# Reading a minibinder interface with bacterial ankyrin, swap by swap

The target is a bacterial protein called ankyrin, and the chain used here may be a single domain of it. The site combines loops and helices near its N-terminus with strands and loops toward its C-terminus, where several aromatic side chains lie.

Target sequence: MGIIWEGITDGSVLNENARSLRHRLADATKSYDWAAVLTVLRDHRDLVNTTRPGGASFFAPLHQAAHGDAPASVCEELVQLGAWRMLETARGERPIDIAERCGHRRARDILRPTLARRVPAGILLVIQSHFHDVIRGRAERLVGQAGLRLPPLAPLLEMPQETEPVWFAIPGMYGGFSYHLRRDGVDATLVAESWCRVVGGSGQRHEITSAGARLVDEGFV

The binder is a 66-residue miniprotein with three helices.

Starting sequence: MSLKKLNPLQQLRKMLEMIEKSGFKVDFEKLLKDFSEDNGIDPNSEEYKKLREIVDEFSERAKKKR

Predicted complex (target, then binder):
């Protein structure tokens, strides 16, 4: 399975097993039980960037590792499992920012983002805003009902250019969005494909730049 | 993610597999109703009966999970 942006804040959209698993992971990370954390994530790699359902801080496992001064080997395995160094908490902190604030240095080299792309932050935020408008245009009611945090684009900067697109599933849409930064060129273009699976031929592809979003293909399944 | 060249039965199965992995709650009756209406499939048709069989398969799998 490829990398997922979950965005879940309201645990009621999850079945009981899925909700319980996320709480178990969050409890293990909060207590700095890295053996338990890694055991869960080796079996459920799609949860590597998840946060506690109903939580307000938006600490993912790598944020907790930074806060708890986890061994460098733990942080390294989390990154190998797909943890994003560029992911921000509710306060806007990346894992390395947390480690620096806490005075923790032993995982600093592992927590430092290794960027595969350089896109000015202001440009990327504009592209993100346009992408979020595309998402709302297709699924505003469902996003609102589920209380979803829409995808941040900063993590794409650290992902290898050969990596599969990120997947963002939307409860009730029976589908979602697949997105990635265009592989070639220096211009920042996000390619986003989306589906509402209960509607045949519902596929859409948008190309999104700082200038806006453009629908470039539609009607595919 | 592309479902090109898939008939409605294949599309429904792929959709249900994806939903099963997501961990989301599912209203299987509403899903079948929405899917059949959006694809123009008559509830009295043989196509619908086959869709129902697929939905029932996944509903039973969901009931057997903890």
């Amino acid at each position: 399975m490829g990398i997922i942006w979950e965005g879940i804040t309201d645990g009621s959209v999850l079945n009981e097993n899925a909700r319980s698993l996320r709480h178990r992971l969050a409890d293990a990370t909060k207590s700095y039980d890295w053996a338990a954390v890694l055991t869960v994530l080796r079996d459920h790699r799609d949860l590597v960037n998840t946060t506690r359902p109903g939580g307000a801080s938006f600490f993912a496992p790598l944020h907790q590792a930074a806060h708890g001064d986890a061994p460098a080997s733990v942080c390294e395995e989390l990154v190998q499992l797909g943890a994003w160094r560029m992911l921000e908490t509710a306060r806007g902190e990346r894992p390395i920012d947390i480690a620096e604030r806490c005075g923790h240095r032993r995982a600093r080299d592992i927590l430092r983002p290794t960027l595969a792309r350089r896109v000015p932050a202001g440009i990327l935020l504009v592209i993100q805003s346009h992408f979020h408008d595309v998402i709302r245009g297709r699924a505003e009611r469902l996003v609102g009902q589920a209380g979803l945090r829409l995808p941040p684009l900063a993590p794409l900067l650290e992902m290898p250019q050969e990596t599969e697109p990120v997947w963002f599933a939307i409860p009730g849409m029976y589908g979602g969005f697949s997105y990635h930064l265009r592989r070639d060129g220096v211009d920042a273009t996000l390619v986003a494909e989306s589906w509402c699976r209960v509607v045949g031929g519902s596929g859409q592809r948008h190309e999104i730049t700082s200038a806006g979003a453009r629908l470039v293909d539609e009607g595919f399944v | 993610m592309s479902l090109k060249k898939l008939n409605p039965l294949q599309q429904l199965r792929k959709m249900l597999e994806m939903i099963e992995k997501s961990g989301f709650k599912v209203d299987f009756e509403k899903l079948l109703k929405d899917f059949s209406e959006d694809n123009g499939i008559d509830p009295n048709s043989e196509e619908y009966k086959k869709l129902r069989e697929i939905v029932d398969e996944f509903s039973e799998r969901a009931k057997k999970k903890r």

Every structure, contact and outcome described here is computed, and none has been measured. Each candidate makes one or more swaps in the incumbent, the best design so far, and is compared with it.

## 1. M15I

Binder Met15, in helix 1, rests against target Tyr174, Arg197 and Val198. Swapping it for isoleucine is predicted to be neutral, so the starting design stays. Ile15 loses Val198 but keeps the other two partners, suggesting that a shorter, branched hydrophobic side chain covers what matters here.

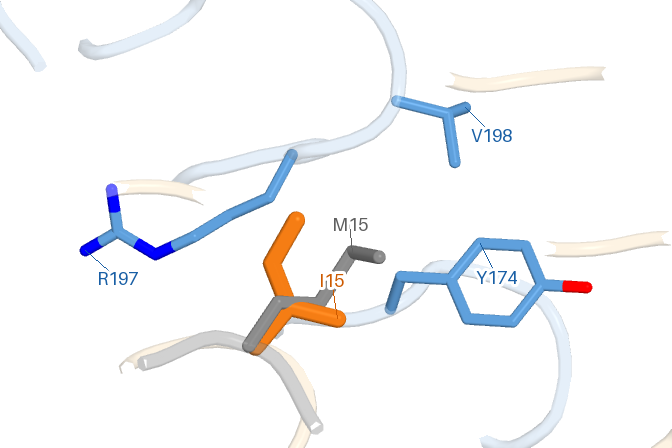
M15I, with the old side chain in gray, the new one in orange, and target Tyr174, Arg197 and Val198 in blue. Here and below, any dashes link polar atoms that lie close in one sampled model; the text goes by what most predictions agree on, which may be fewer bonds.

## 2. L3M/K4M/K25I/K65D

Binder Leu3 and Lys4, in the N-terminal loop, have no steady partners, and Lys65 in helix 3 grazes target Asn17. Binder loop residue Lys25 hydrogen-bonds to the backbone of target Ser12 and Val13, touches Leu14 and sits near the similarly charged Arg19. The candidate scores level with the incumbent and is set aside.

Ile25 removes the like-charge pairing and keeps the backbone bond to Val13, which needs no lysine. Binder Met3, Met4 and Asp65 engage target Trp195, Val221 and Asn17 respectively, while binder Asp38 loses target Val198. These changes may be minor or may cancel.

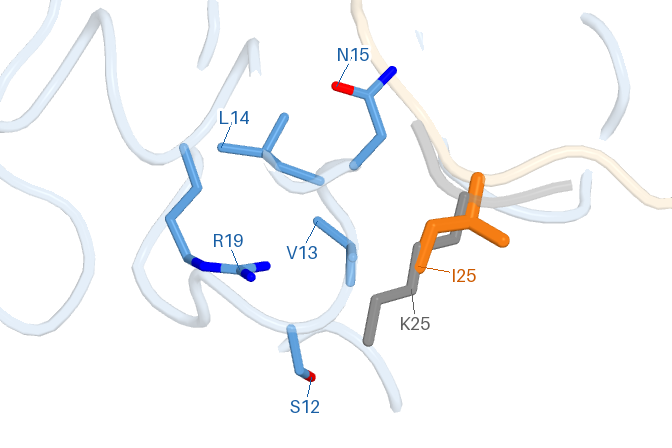
K25I beside target Ser12, Val13, Leu14, Asn15 and Arg19.

## 3. S2L

Binder Ser2, in the N-terminal loop, makes no lasting contact with the target. Leucine here is expected neither to help nor to hurt, and is not kept. It finds no partner either, so its extra hydrophobic surface apparently goes unused.

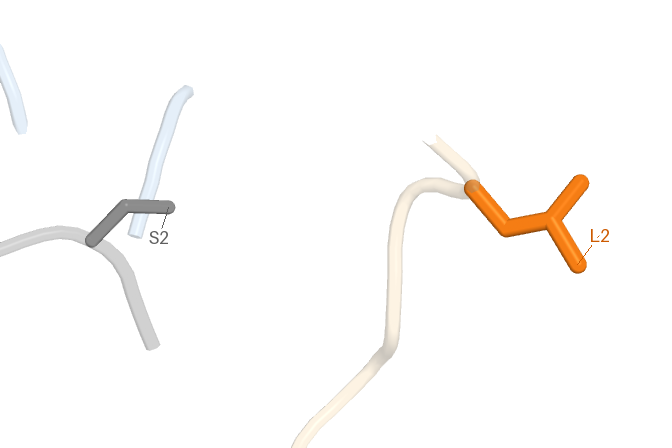
S2L, with the old binder overlaid on the new pose and no target residue near enough to draw.

## 4. R66D

This swap reverses the charge of the binder's last side chain, Arg66, which brushes target Asn17. The prediction is essentially unchanged, and the incumbent stays. Asp66 has no steady contact, suggesting that the original touch contributes little.

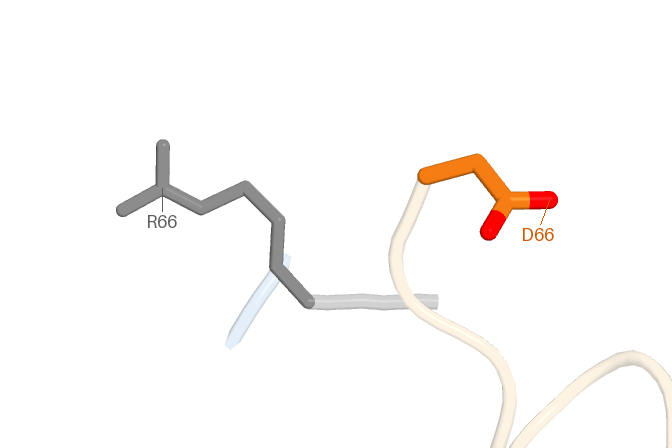
R66D, with the old binder superimposed on the new pose and no target residue within drawing range.

## 5. N39Y

Binder Asn39, in helix 2, only just reaches target Val198 and Gly200. The tyrosine version ties with the incumbent and is dropped. Tyr39 does settle against Val198, but this contact may be too peripheral to matter.

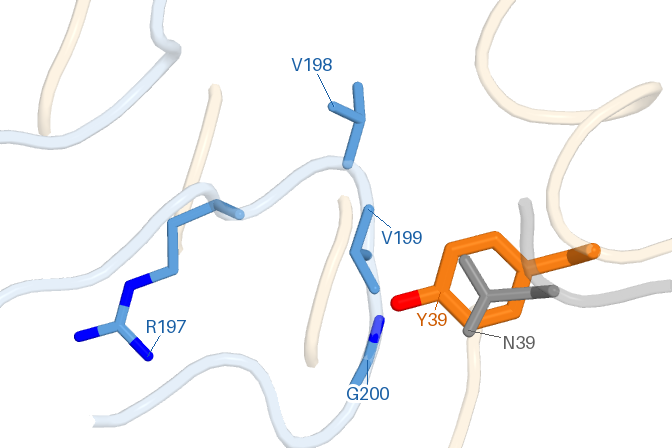
N39Y by the target loop from Arg197 to Gly200.

## 6. L3F/N7S/M18N/R66Q

Binder Met18, in helix 1, lies against target Trp167 and Gly175. The binder's loop residues Leu3 and Asn7 lack steady partners, and its Arg66 skims target Asn17. Together the swaps are predicted to be neutral, and none is retained.

Phe3 gains target Val221, Ser7 stays free and Gln66 grazes target Glu16. Asn18 loses the methionine's contacts, and binder Asp38 leaves target Val198. New packing might offset these losses, but the combination cannot show what Met18 is worth alone.

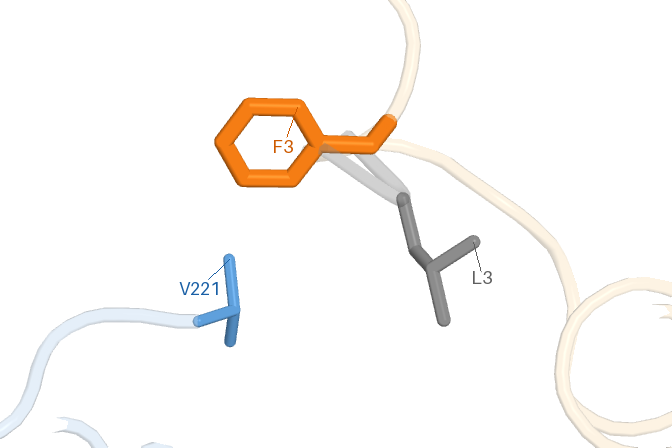
L3F near target Val221, with the old binder overlaid on the new pose.

## 7. R66Q

Now binder Arg66, with its light touch on target Asn17, becomes glutamine by itself. The candidate comes out even, leaving the incumbent in place. Gln66 hydrogen-bonds to the backbone of target Glu16, while contacts with target Trp167, Met1 and Val198 disappear elsewhere. As with aspartate, the terminal position looks tolerant.

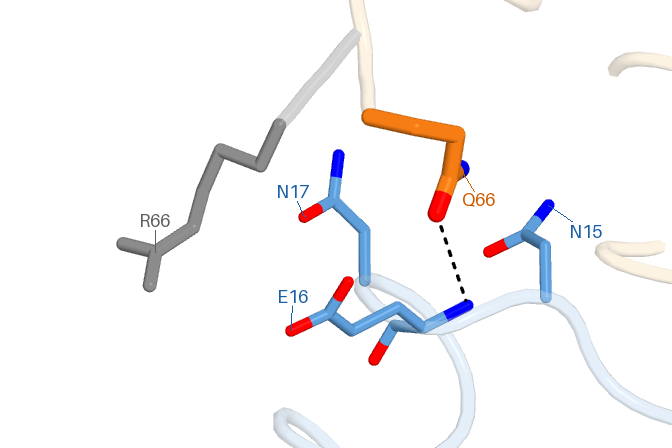
R66Q near target Asn15, Glu16 and Asn17, with the old binder laid over the new pose.

## 8. F24R

Binder Phe24, in the loop after helix 1, nestles among target Leu14, Ala169 and Pro171. With arginine there, the candidate scores far below the incumbent and is rejected. The binder can no longer be placed reliably, so its new contacts are unknown. A likely cause is the cost of pulling a charged group out of water and into a nonpolar pocket.

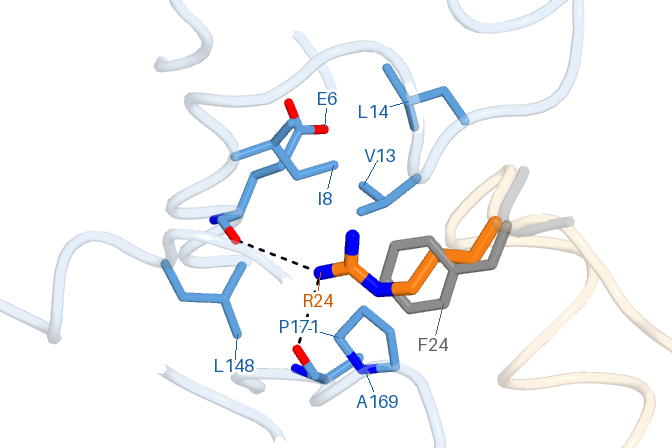
F24R among target residues including Ile8, Leu14, Ala169 and Pro171.

## 9. Q11E/F24W/N39L/R66Q

Binder Phe24 becomes tryptophan at the same pocket. Three lightly engaged binder residues also change: Gln11 in helix 1, near target Gly200 and Val221; Asn39, near target Val198 and Gly200; and Arg66, near target Asn17. The set is inferior by the score and is discarded.

No dependable binding arrangement emerges. The larger ring may crowd the pocket, or the charge on Glu11 may be unwelcome. Only R66Q has been tested alone, without effect, so the cause remains open.

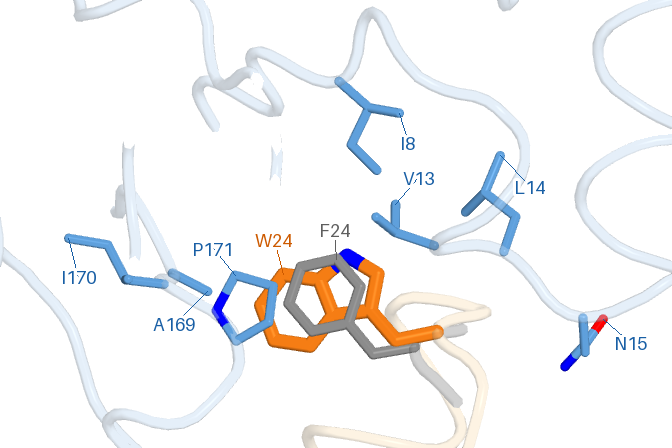
F24W with nearby target residues including Ile8, Leu14, Ala169 and Pro171.

## 10. I19K

Binder Ile19, in helix 1, leans on target Tyr174. Lysine in its place is expected to hurt and is not adopted. The binder's placement becomes uncertain, plausibly because a flexible, charged side chain is a poor substitute for compact hydrophobic packing against the ring.

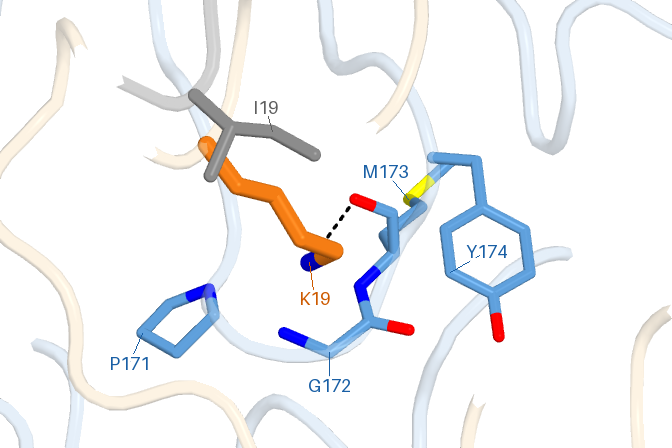
I19K facing target Pro171, Gly172, Met173 and Tyr174.

## 11. G23H

Binder Gly23, just past helix 1, uses its backbone to hydrogen-bond with target Asn15. The histidine variant comes out behind in the prediction, and the incumbent stands. There is no trustworthy pose to inspect, but glycine allows backbone angles that other residues resist, and this turn may need them to meet Asn15.

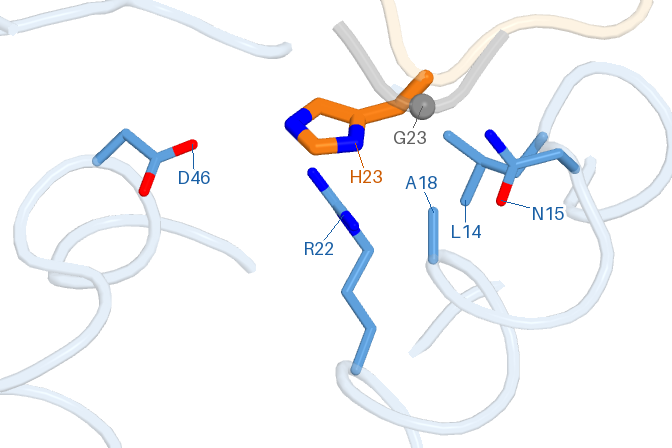
G23H beside target Leu14, Asn15, Ala18, Arg22 and Asp46.

## 12. S22H

Binder Ser22, at the end of helix 1, makes only glancing contact with target Leu14 and Arg22. With histidine here, the candidate scores far above the starting design and becomes the incumbent.

His22 hydrogen-bonds to target Trp167 and sits against Ala169. Its ring offers both a polar nitrogen and a flat packing surface, probably filling space that serine cannot reach. Elsewhere, binder Gln11 gains bonds to the backbone of target Arg197 and Val198, and binder Leu3 meets target Gly219, although binder Lys25 and Asp38 lose some packing.

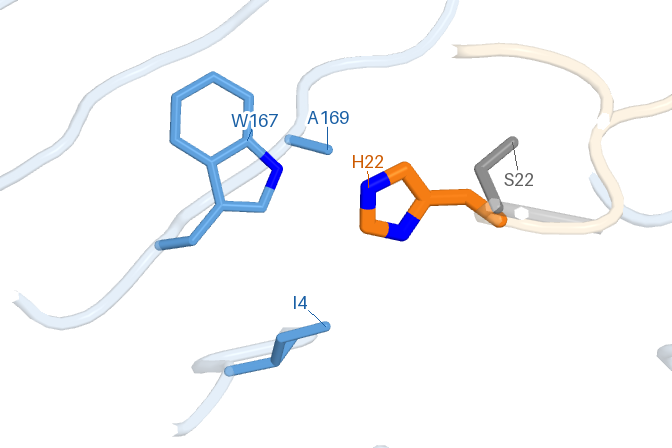
S22H with target Ile4, Trp167 and Ala169.

## 13. K5G

Binder Lys5, in the N-terminal loop, lies against target Gly200. Removing its side chain is predicted to be neutral, so the S22H design stays. Gly5 has no steady partner, and the pose shifts. Binder Met1 and Leu3 gain packing with target Trp167, Trp195 and Arg197, while contacts with target Gly219, Val221 and the Arg197 backbone are lost. This looks like an even trade.

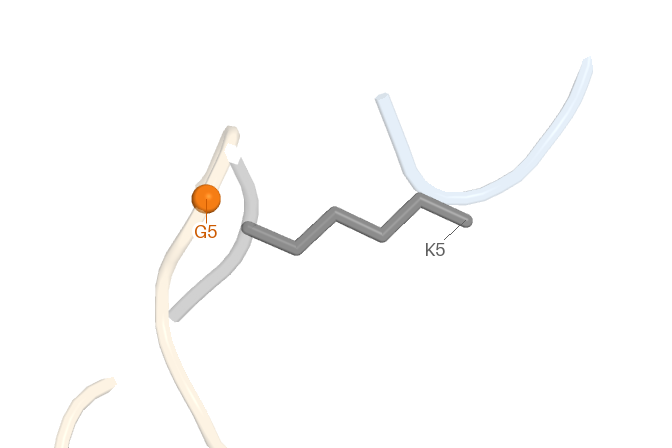
K5G, with the old binder overlaid on the new pose and no target residue close enough to show.

## 14. L31S

Binder Leu31 reaches from helix 2 to target Tyr174. The swap to serine is predicted to be deleterious and is not kept. Ser31 scarcely reaches the tyrosine, and binder Leu3, Gln11 and Met18 each lose a contact. Together with I19K, this suggests that Tyr174 needs hydrophobic neighbors from both helices.

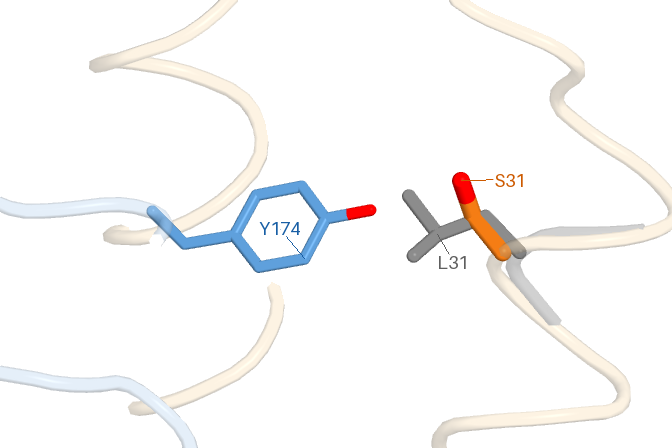
L31S next to target Tyr174.

## 15. Q11W

In the incumbent, binder Gln11 hydrogen-bonds to the backbone of target Arg197, Val198 and Gly200. The tryptophan version scores below it and is dropped. Trp11 rests on target Val221, and binder Asp34 and Asp38 form salt bridges with target Arg197, but binder Leu3 and Leu6 lose packing. The gains apparently cannot replace that packing and the amide's bonds to the target loop.

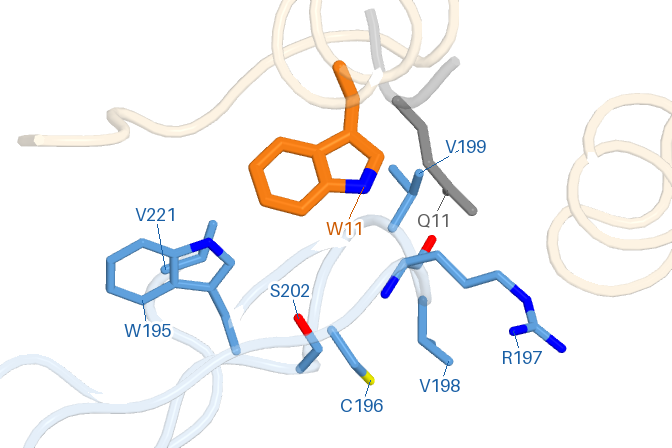
Q11W among target residues including Trp195, Arg197, Val198 and Val221.

## 16. M15I/K21R/N39L/K65A

In binder helix 1, Met15 contacts target Tyr174 and Arg197, while Lys21 brushes target Met1, Ile4 and Asp46. Binder Asn39 now has no steady partner, and binder Lys65 grazes target Asn17. This candidate comes out ahead in the prediction, and all four swaps join S22H in the incumbent.

The pose shifts. Arg21 forms a salt bridge with target Asp46 and bonds to the backbone of target Gly2, a double role that suits its broad guanidinium group. Ile15 adds target Trp195, Leu39 lightly touches target Arg197, and the Ala65 backbone bonds to Asn17. Binder Gln11 trades its bonds to the Arg197 and Val198 backbone for one to the Arg197 side chain. Arg21 is a tempting explanation, but no candidate isolates it.

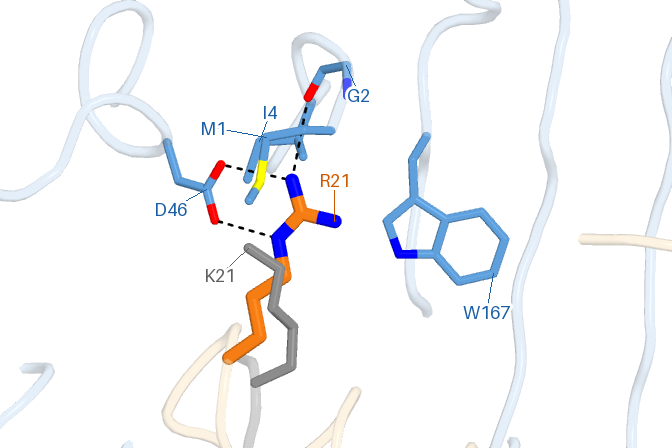
K21R with target Met1, Gly2, Ile4, Asp46 and Trp167.

## 17. K5G

This swap returns on the new incumbent, where binder Lys5 only skims target Phe220. The result is superior by the score, and Gly5 is carried forward.

Glycine also just brushes Phe220, so the new contacts lie elsewhere. The backbone of binder Met1 bonds to target Ser178 and Trp195, and binder Arg21 settles against target Met1. Added flexibility may let the N-terminus rearrange. Since the swap is neutral in candidate 13, its value seems to depend on the surrounding sequence and pose.

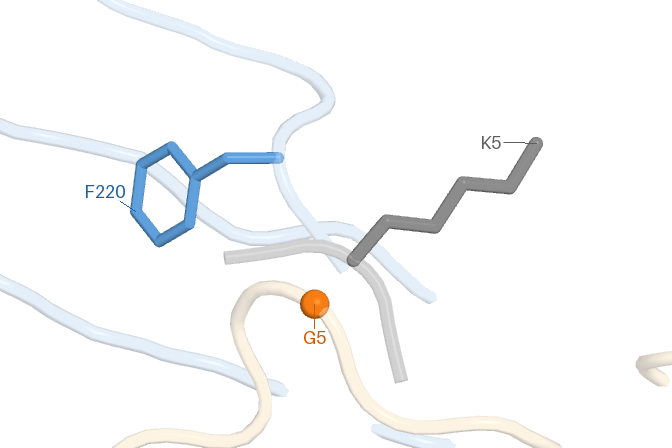
K5G near target Phe220.

## The resulting design

Candidate 17 is the best overall. It carries K5G/M15I/K21R/S22H/N39L/K65A, scores far above the start and has a confidently predicted interface.

Final sequence: MSLKGLNPLQQLRKILEMIERHGFKVDFEKLLKDFSEDLGIDPNSEEYKKLREIVDEFSERAKKAR

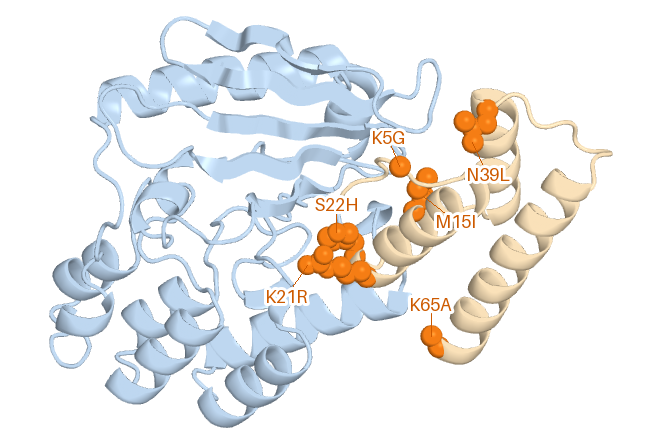
The final complex, with the target in pale blue, the binder in pale orange and side chains that differ from the start as orange spheres.

## What this target wants from a binder

The predictions favor an interface anchored where binder helix 1 turns into a loop. That means histidine at 22 to meet target Trp167 and Ala169, glycine at 23 for backbone bonds to target Asn15, and phenylalanine at 24 against target Ile8, Ala169 and Pro171.

They also favor hydrophobic side chains at binder positions 15, 19 and 31, around target Tyr174, and glutamine at 11 to hydrogen-bond with the target's Arg197 loop. Arginine at binder position 21, facing target Asp46, belongs to a favored combination, while glycine at 5 is expected to help only in some contexts.

The changes to avoid are positive charge at binder positions 19 or 24, bulky rings at 11 or 23, and a small polar residue at 31. Positions 2 and 66 tolerate the swaps tried, and an extra contact at the edge of the site does not by itself improve predicted binding.